# Substitutions in a nanobody against a CoA-binding domain

The surface this nanobody covers belongs to a CoA-binding domain-containing protein, and is made of several loops and the helices beside them, mixing charged and nonpolar side chains.

The target sequence is: MERDSCTDDDIRKIYTLKNIAVVGMSKNPDKAAHYVPRYLIDNGFNVIPVNPTATEILGRKCYPTLLDVPDTVDIVDVFRPSDQVLQVIEESVKIKPKVIWLQEGIHNLEAEDVARKAGIPIVVFNRCMLAEHQRLF

The starting nanobody is: QVQLQESGGGLVQPGGSLRLSCIASGRTSSLVHMGWFRQVPGKERTFVSGIQTRSGRTYYVNSVKGRFTISRDRAKNTVYLQMNSLKPEDTAVYYCAASTNFGSEAYWGQGTQVTVSS

The two are predicted to dock like this:
């Protein structure tokens, strides 16, 4: 599984955005879907949990779907297996984020193409938002 | 389908060092991440450090950055955690974890005890 074509400058620019909806965020501290968003919260990002199975994660109101989020969403950060990504992307494009970020080990060519055709400016895949932040900052 | 076995825990005085090892076996070629977690009795298990299996890039929680070093020996399918300048608050059971992707469950070892006391 390879990386997207984003340069380091592209990735640095993403971190100037503050509002991150985390699809598949978890209450379970064993999961990357927990400790990665926790890192983002600790570093001043506005993390918005999206998970139909929870009402609150890390002290933040959790919404069942992206469409339920009342806040402006700059980044959709995805912790779902690659074969479930298409549905997430189809929902994401409706709220017109600036970035869709598929976390480490997650890549779906069809879904990524849907996002680009819908006009999403930046699609990142197979990268960890914690790891990239520590690498670049 | 992946088995993880930690070793190297023990009792050490404050300021001392230990090196933990984690041997991975089974279907290890699909792993994208390996890392270490720790758990103090009565508290949730928390992330300590990770390494990306392809790039070799490492990362750490702030409380251990500069004191702990994660590394990997690809030939032995082994991940290490070198722990220096140990403090009493580092006392915990340390677990190795490995993942094929961040949307799925991780594989876990059985844990190894680290105790830092005078």

Numbering runs sequentially along each chain rather than following an antibody scheme. All structures here are computed, and every binding outcome is a prediction from a modeled interface. Each variant is built on the current lead and compared with it.

1. How does E105D in CDR3 affect binding? Predicted binding improves, and this variant becomes the current lead. Either acid forms a salt bridge with target K31, and binder Y59 gains a contact with target C128. The shorter aspartate may hold the same charge pair with less flexibility.

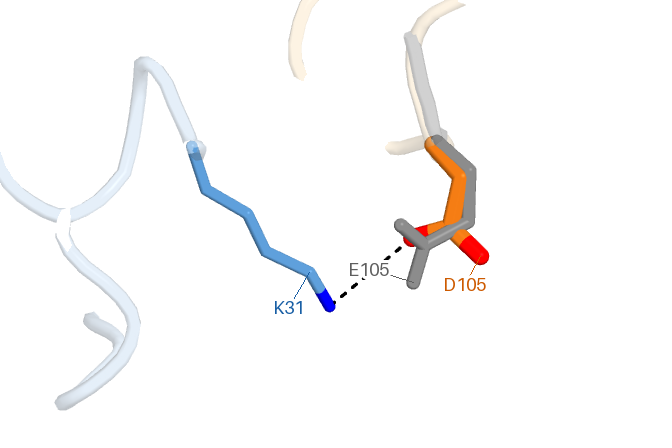
E105D beside target K31, with the old side chain gray, the new one orange and target residues blue. The close-ups each come from a single predicted structure, whose polar contacts are dashed; the text follows the consensus of the predictions, so the two can differ.

2. Is F102A in CDR3 bad news for binding? Yes, the model says so. The phenylalanine lies against target A32, F79, Q103, E104 and C128. Alanine keeps the backbone hydrogen bond to target E104, but otherwise reaches only F79 and Q103, and binder Y59 loses target C128. In this setting, the ring probably leaves space that nothing else fills.

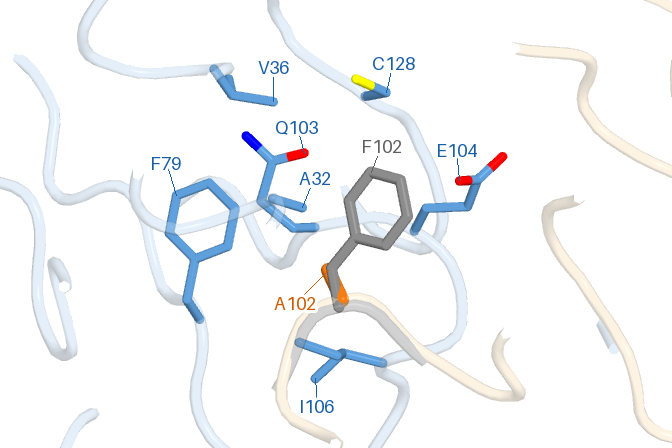
F102A with target A32, F79, Q103, E104 and C128.

3. Which way does G103D in CDR3 shift affinity? Downward, by prediction. Glycine grazes target F79, R80, P81 and I106, whereas aspartate only skims target K31 and P81. Binder V32 loses target E104 and G105, and binder Y59 loses target C128. A charged side chain here may unsettle the loop and its neighbors.

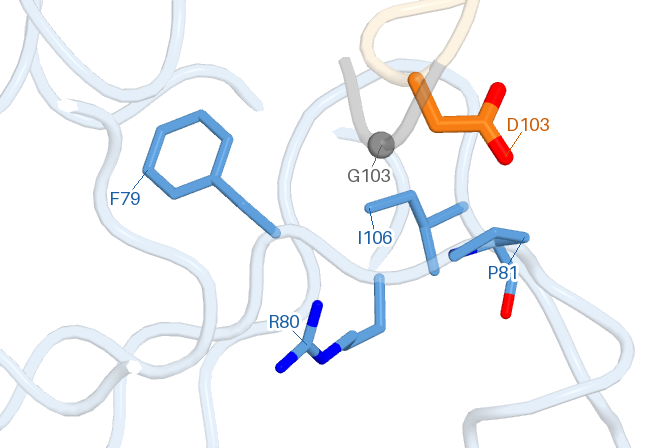
G103D with target F79, R80, P81 and I106.

4. Does Q52L in CDR2 hurt binding? No, it is predicted to help, and it joins the current lead. Both side chains rest against target E104. Binder Y59 trades its contact with target C128 for packing and a hydrogen bond with target Y35. Leucine may suit the nonpolar stem of the glutamate, though the gain could also come from Y59.

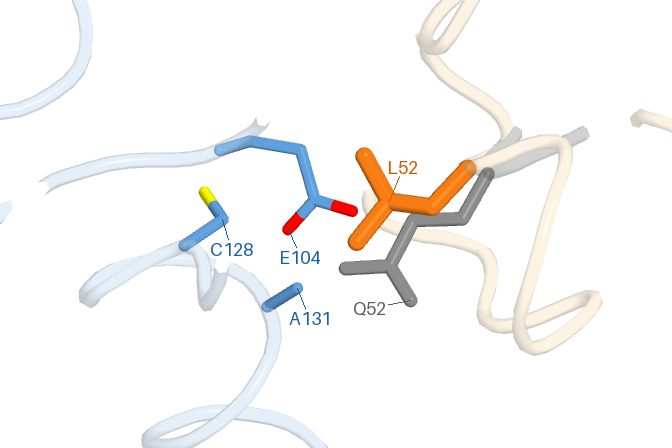
Q52L with target E104, C128 and A131.

5. Is A106P in CDR3 deleterious to binding? No, it is neutral in the model and is not kept. Alanine makes no lasting contact and proline only brushes target D30, so little changes at the interface.

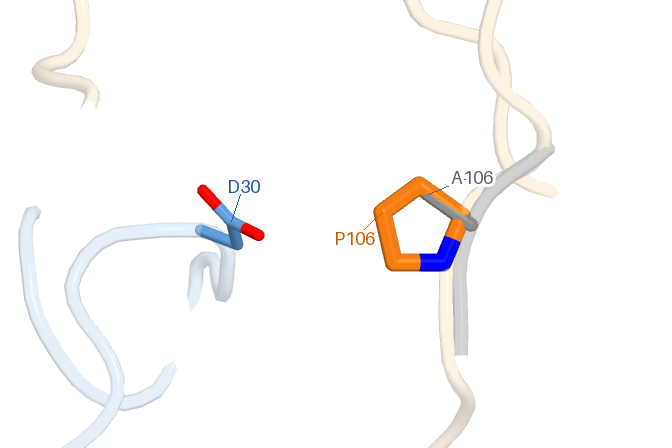
A106P near target D30.

6. Would V32E in CDR1 impair recognition of the target? Yes, it is expected to. Valine sits against target E104 and G105, while glutamate gives up that packing and brings a negative charge close to E104, which probably repels it. Binder H33 replaces Y59 as hydrogen-bond partner to target Y35, and binder K65 reaches target Q134, evidently without compensating.

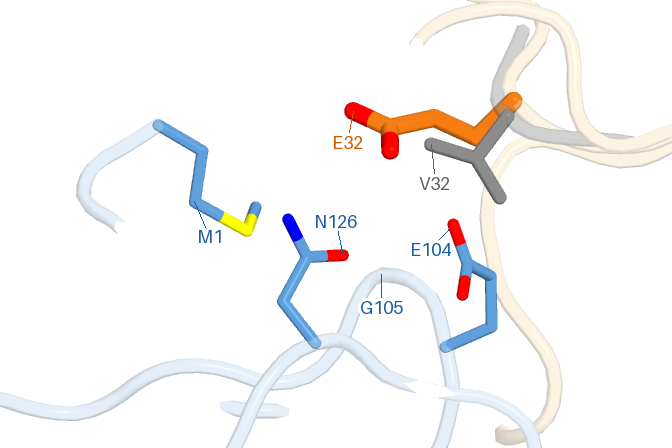
V32E with target E104, G105 and N126.

7. What does N101D in CDR3 do to binding? Predicted binding is about unchanged, and the current lead stands. The two similarly shaped side chains both lie against target G105, and the added charge finds no partner.

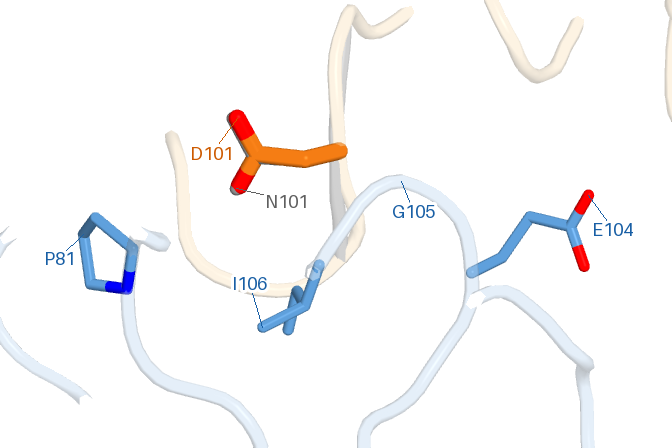
N101D with target P81, E104, G105 and I106.

8. Is T58V in CDR2 bad news for the binder? It is predicted to be neither good nor bad, and is left behind. Threonine and valine both make only glancing contact with target Q134, so the hydroxyl seems to matter little.

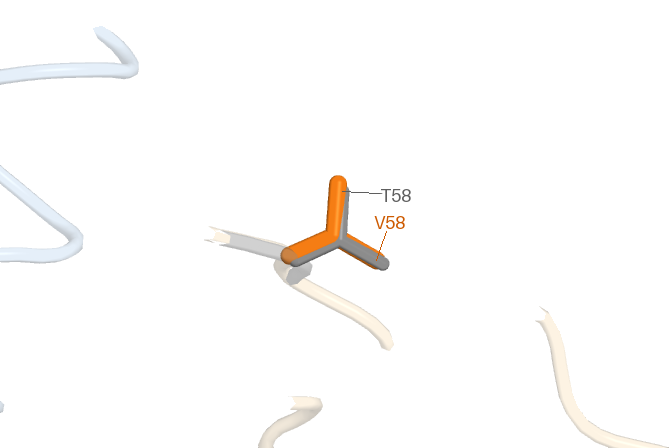
T58V, with no target residue close enough to be drawn.

9. In which direction does V32A + H33M + N101D + F102A, across CDR1 and CDR3, move affinity? Upward, the model predicts, and all four enter the current lead. Binder A32 loosens its hold on target E104 and G105, but M33 settles against E104, where histidine had only grazed target Y35. Binder D101 adds target I106 to its G105 contact, and L52 reaches target C128. Binder A102 retains target F79, Q103 and the backbone bond to E104.

F102A alone was unfavorable on an earlier lead, so context matters. Methionine and leucine may take over packing that the ring supplied, but no single substitution can be credited.

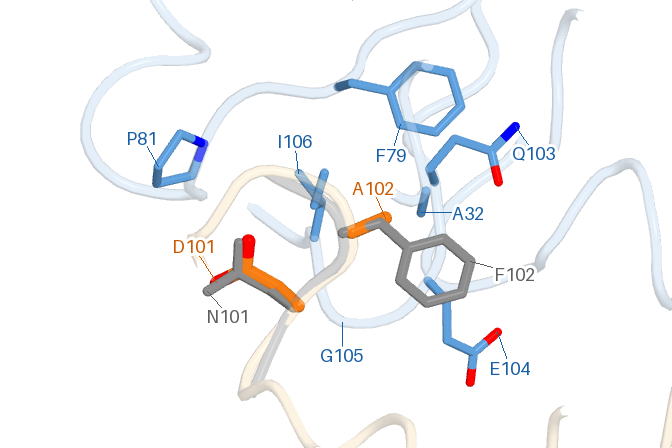
F102A + N101D with target A32, F79, P81, Q103, E104, G105 and I106.

10. Does A106P hurt binding in this new setting? No, computed binding is essentially unchanged, and alanine stays. Proline again adds only a faint touch on target D30.

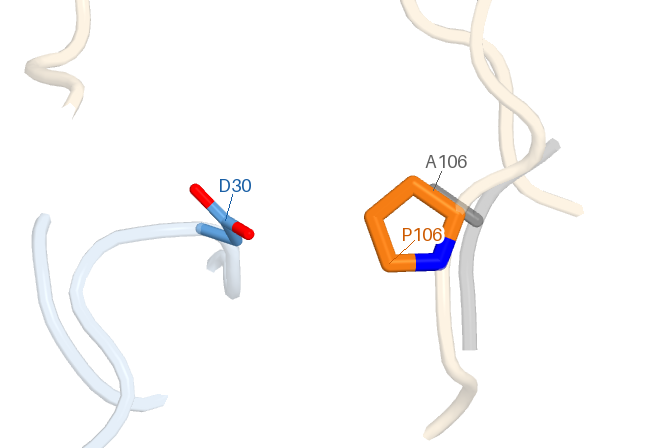
A106P beside target D30.

11. Is L52N in CDR2 deleterious? No, it is predicted to be neutral, and leucine remains. Asparagine keeps target E104 and loses C128, but hydrogen-bonds to target N126, including its backbone. Binder Y59 picks up target C128 and both touches and hydrogen-bonds to target E104. These new interactions seem to balance the lost leucine packing.

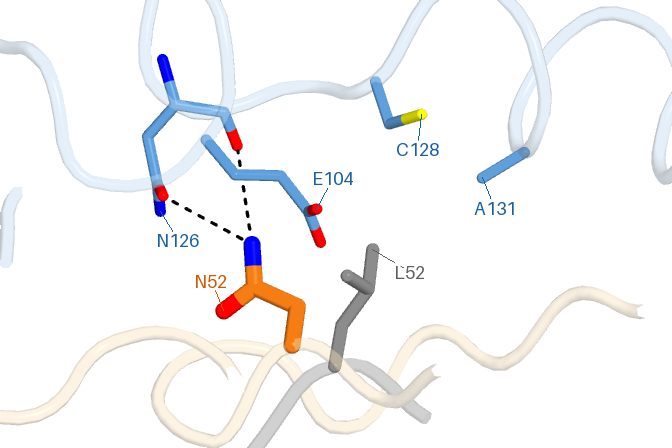
L52N with target E104, N126, C128 and A131.

12. Would R57I + Y59P + G103S + S104A, around CDR2 and CDR3, impair recognition? Yes, according to the model. Isoleucine lies against target A131 and R135, removing a like-charge pairing with R135 but also arginine's salt bridge to target E132. Proline keeps tyrosine's contacts with target L130 and A131. Binder S103 gains packing with target R80 and P81, while A104 drops a light touch on P81. Binder L52 loses target C128, and D101 loses target I106. Proline may distort the strand, but the cause is not isolated.

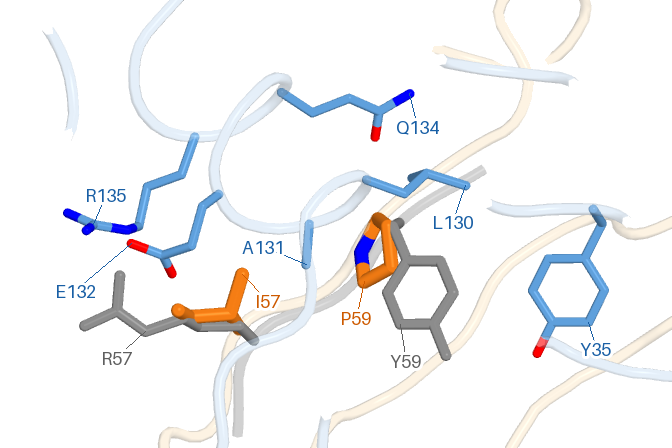
Y59P + R57I with target Y35, L130, A131, E132, Q134 and R135.

13. How does binding respond to M33A + R57I + T100E + D101N, spanning all three CDRs? It is predicted to stay about level, so the current lead holds. Binder A33 largely lets go of target E104, and I57 again forfeits the bridge to target E132 while touching A131 and R135. Binder positions 100 and 101 keep their contacts, A102 gains packing with target E104, and R45 with target D30. Gains and losses may cancel, and R57I is evidently tolerable in this company.

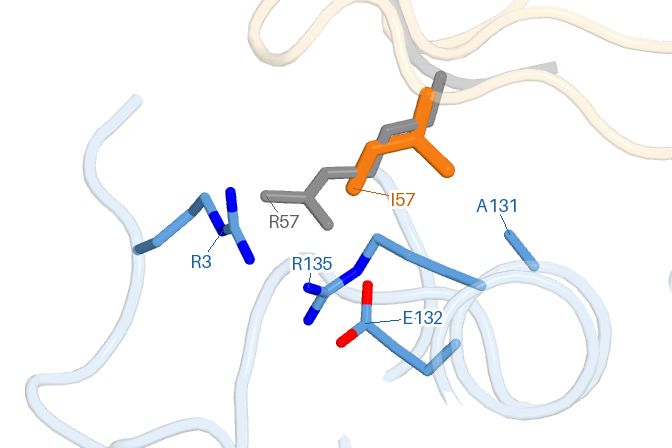
R57I with target R3, A131, E132 and R135.

14. Is A32R + L52Y + R54L + Y59I, in CDR1 and CDR2, bad news for binding? Yes, predicted binding weakens. Binder R32 and L54 lose their predecessors' light contacts. Binder Y52 still meets target E104 and C128, and I59 still meets target L130 and A131, but the nanobody shifts. Binder M33, R57 and D101 lose packing with target E104, R135 and G105, respectively. Binder S55, N62 and K65 newly reach target E104, Y39 and Q134. Added bulk may drive the shift, though no one substitution can be blamed.

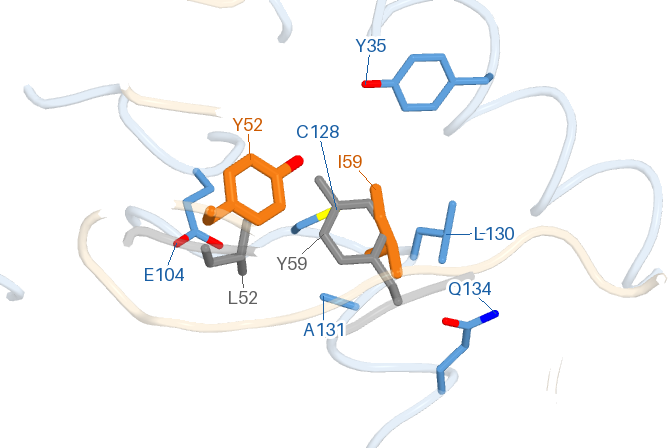
Y59I + L52Y with target Y35, E104, C128, L130, A131 and Q134.

15. Which way does L52F in CDR2 send affinity? It is expected to drop. Phenylalanine keeps target E104 and C128 and adds A131, so lost contacts do not explain the result. A rigid ring may fit poorly here, consistent with the tyrosine variant.

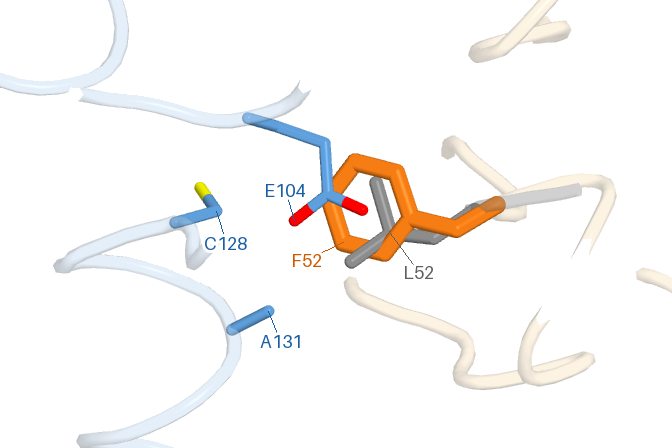
L52F with target E104, C128 and A131.

The best design is variant 9, which carries V32A + H33M + Q52L + N101D + F102A + E105D. It has a confidently modeled interface and is predicted to bind far better than the start.

Its sequence is: QVQLQESGGGLVQPGGSLRLSCIASGRTSSLAMMGWFRQVPGKERTFVSGILTRSGRTYYVNSVKGRFTISRDRAKNTVYLQMNSLKPEDTAVYYCAASTDAGSDAYWGQGTQVTVSS

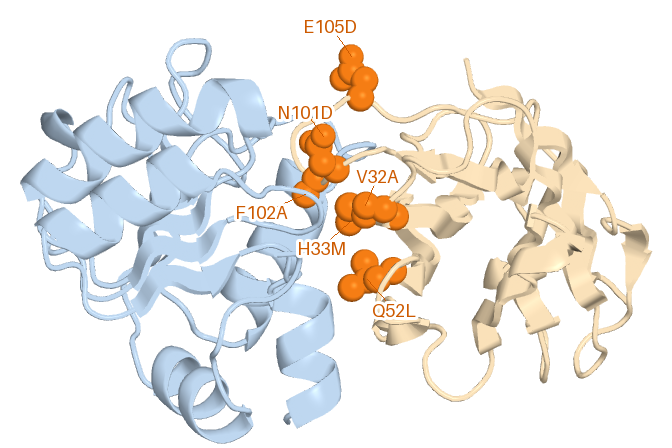
The final complex, with the target pale blue, the binder pale orange and side chains that differ from the start as orange spheres.

What does this target want from a binder? The predictions favor close packing around target E104, supplied by binder M33 and L52, with a backbone hydrogen bond from position 102. Alanine serves there alongside the accompanying substitutions, and aspartate or asparagine at 101 covers target G105 and I106. Position 52 does best with leucine or asparagine.

They also favor aspartate at binder 105 opposite target K31. The framework supplies R45 for a salt bridge to target D30, and aromatic F37, F47 and W108 over target D30 and Y35. On the helix, binder Y59 covers target L130 and A131, Y60 makes a backbone hydrogen bond to Q134, and R57 pairs with E132, though that pair appears dispensable.

The predictions discourage glutamate at binder 32, aspartate at 103, an aromatic ring at 52 and trimming F102 on its own. Replacing binder Y59 also calls for caution, although it was tried only in combinations.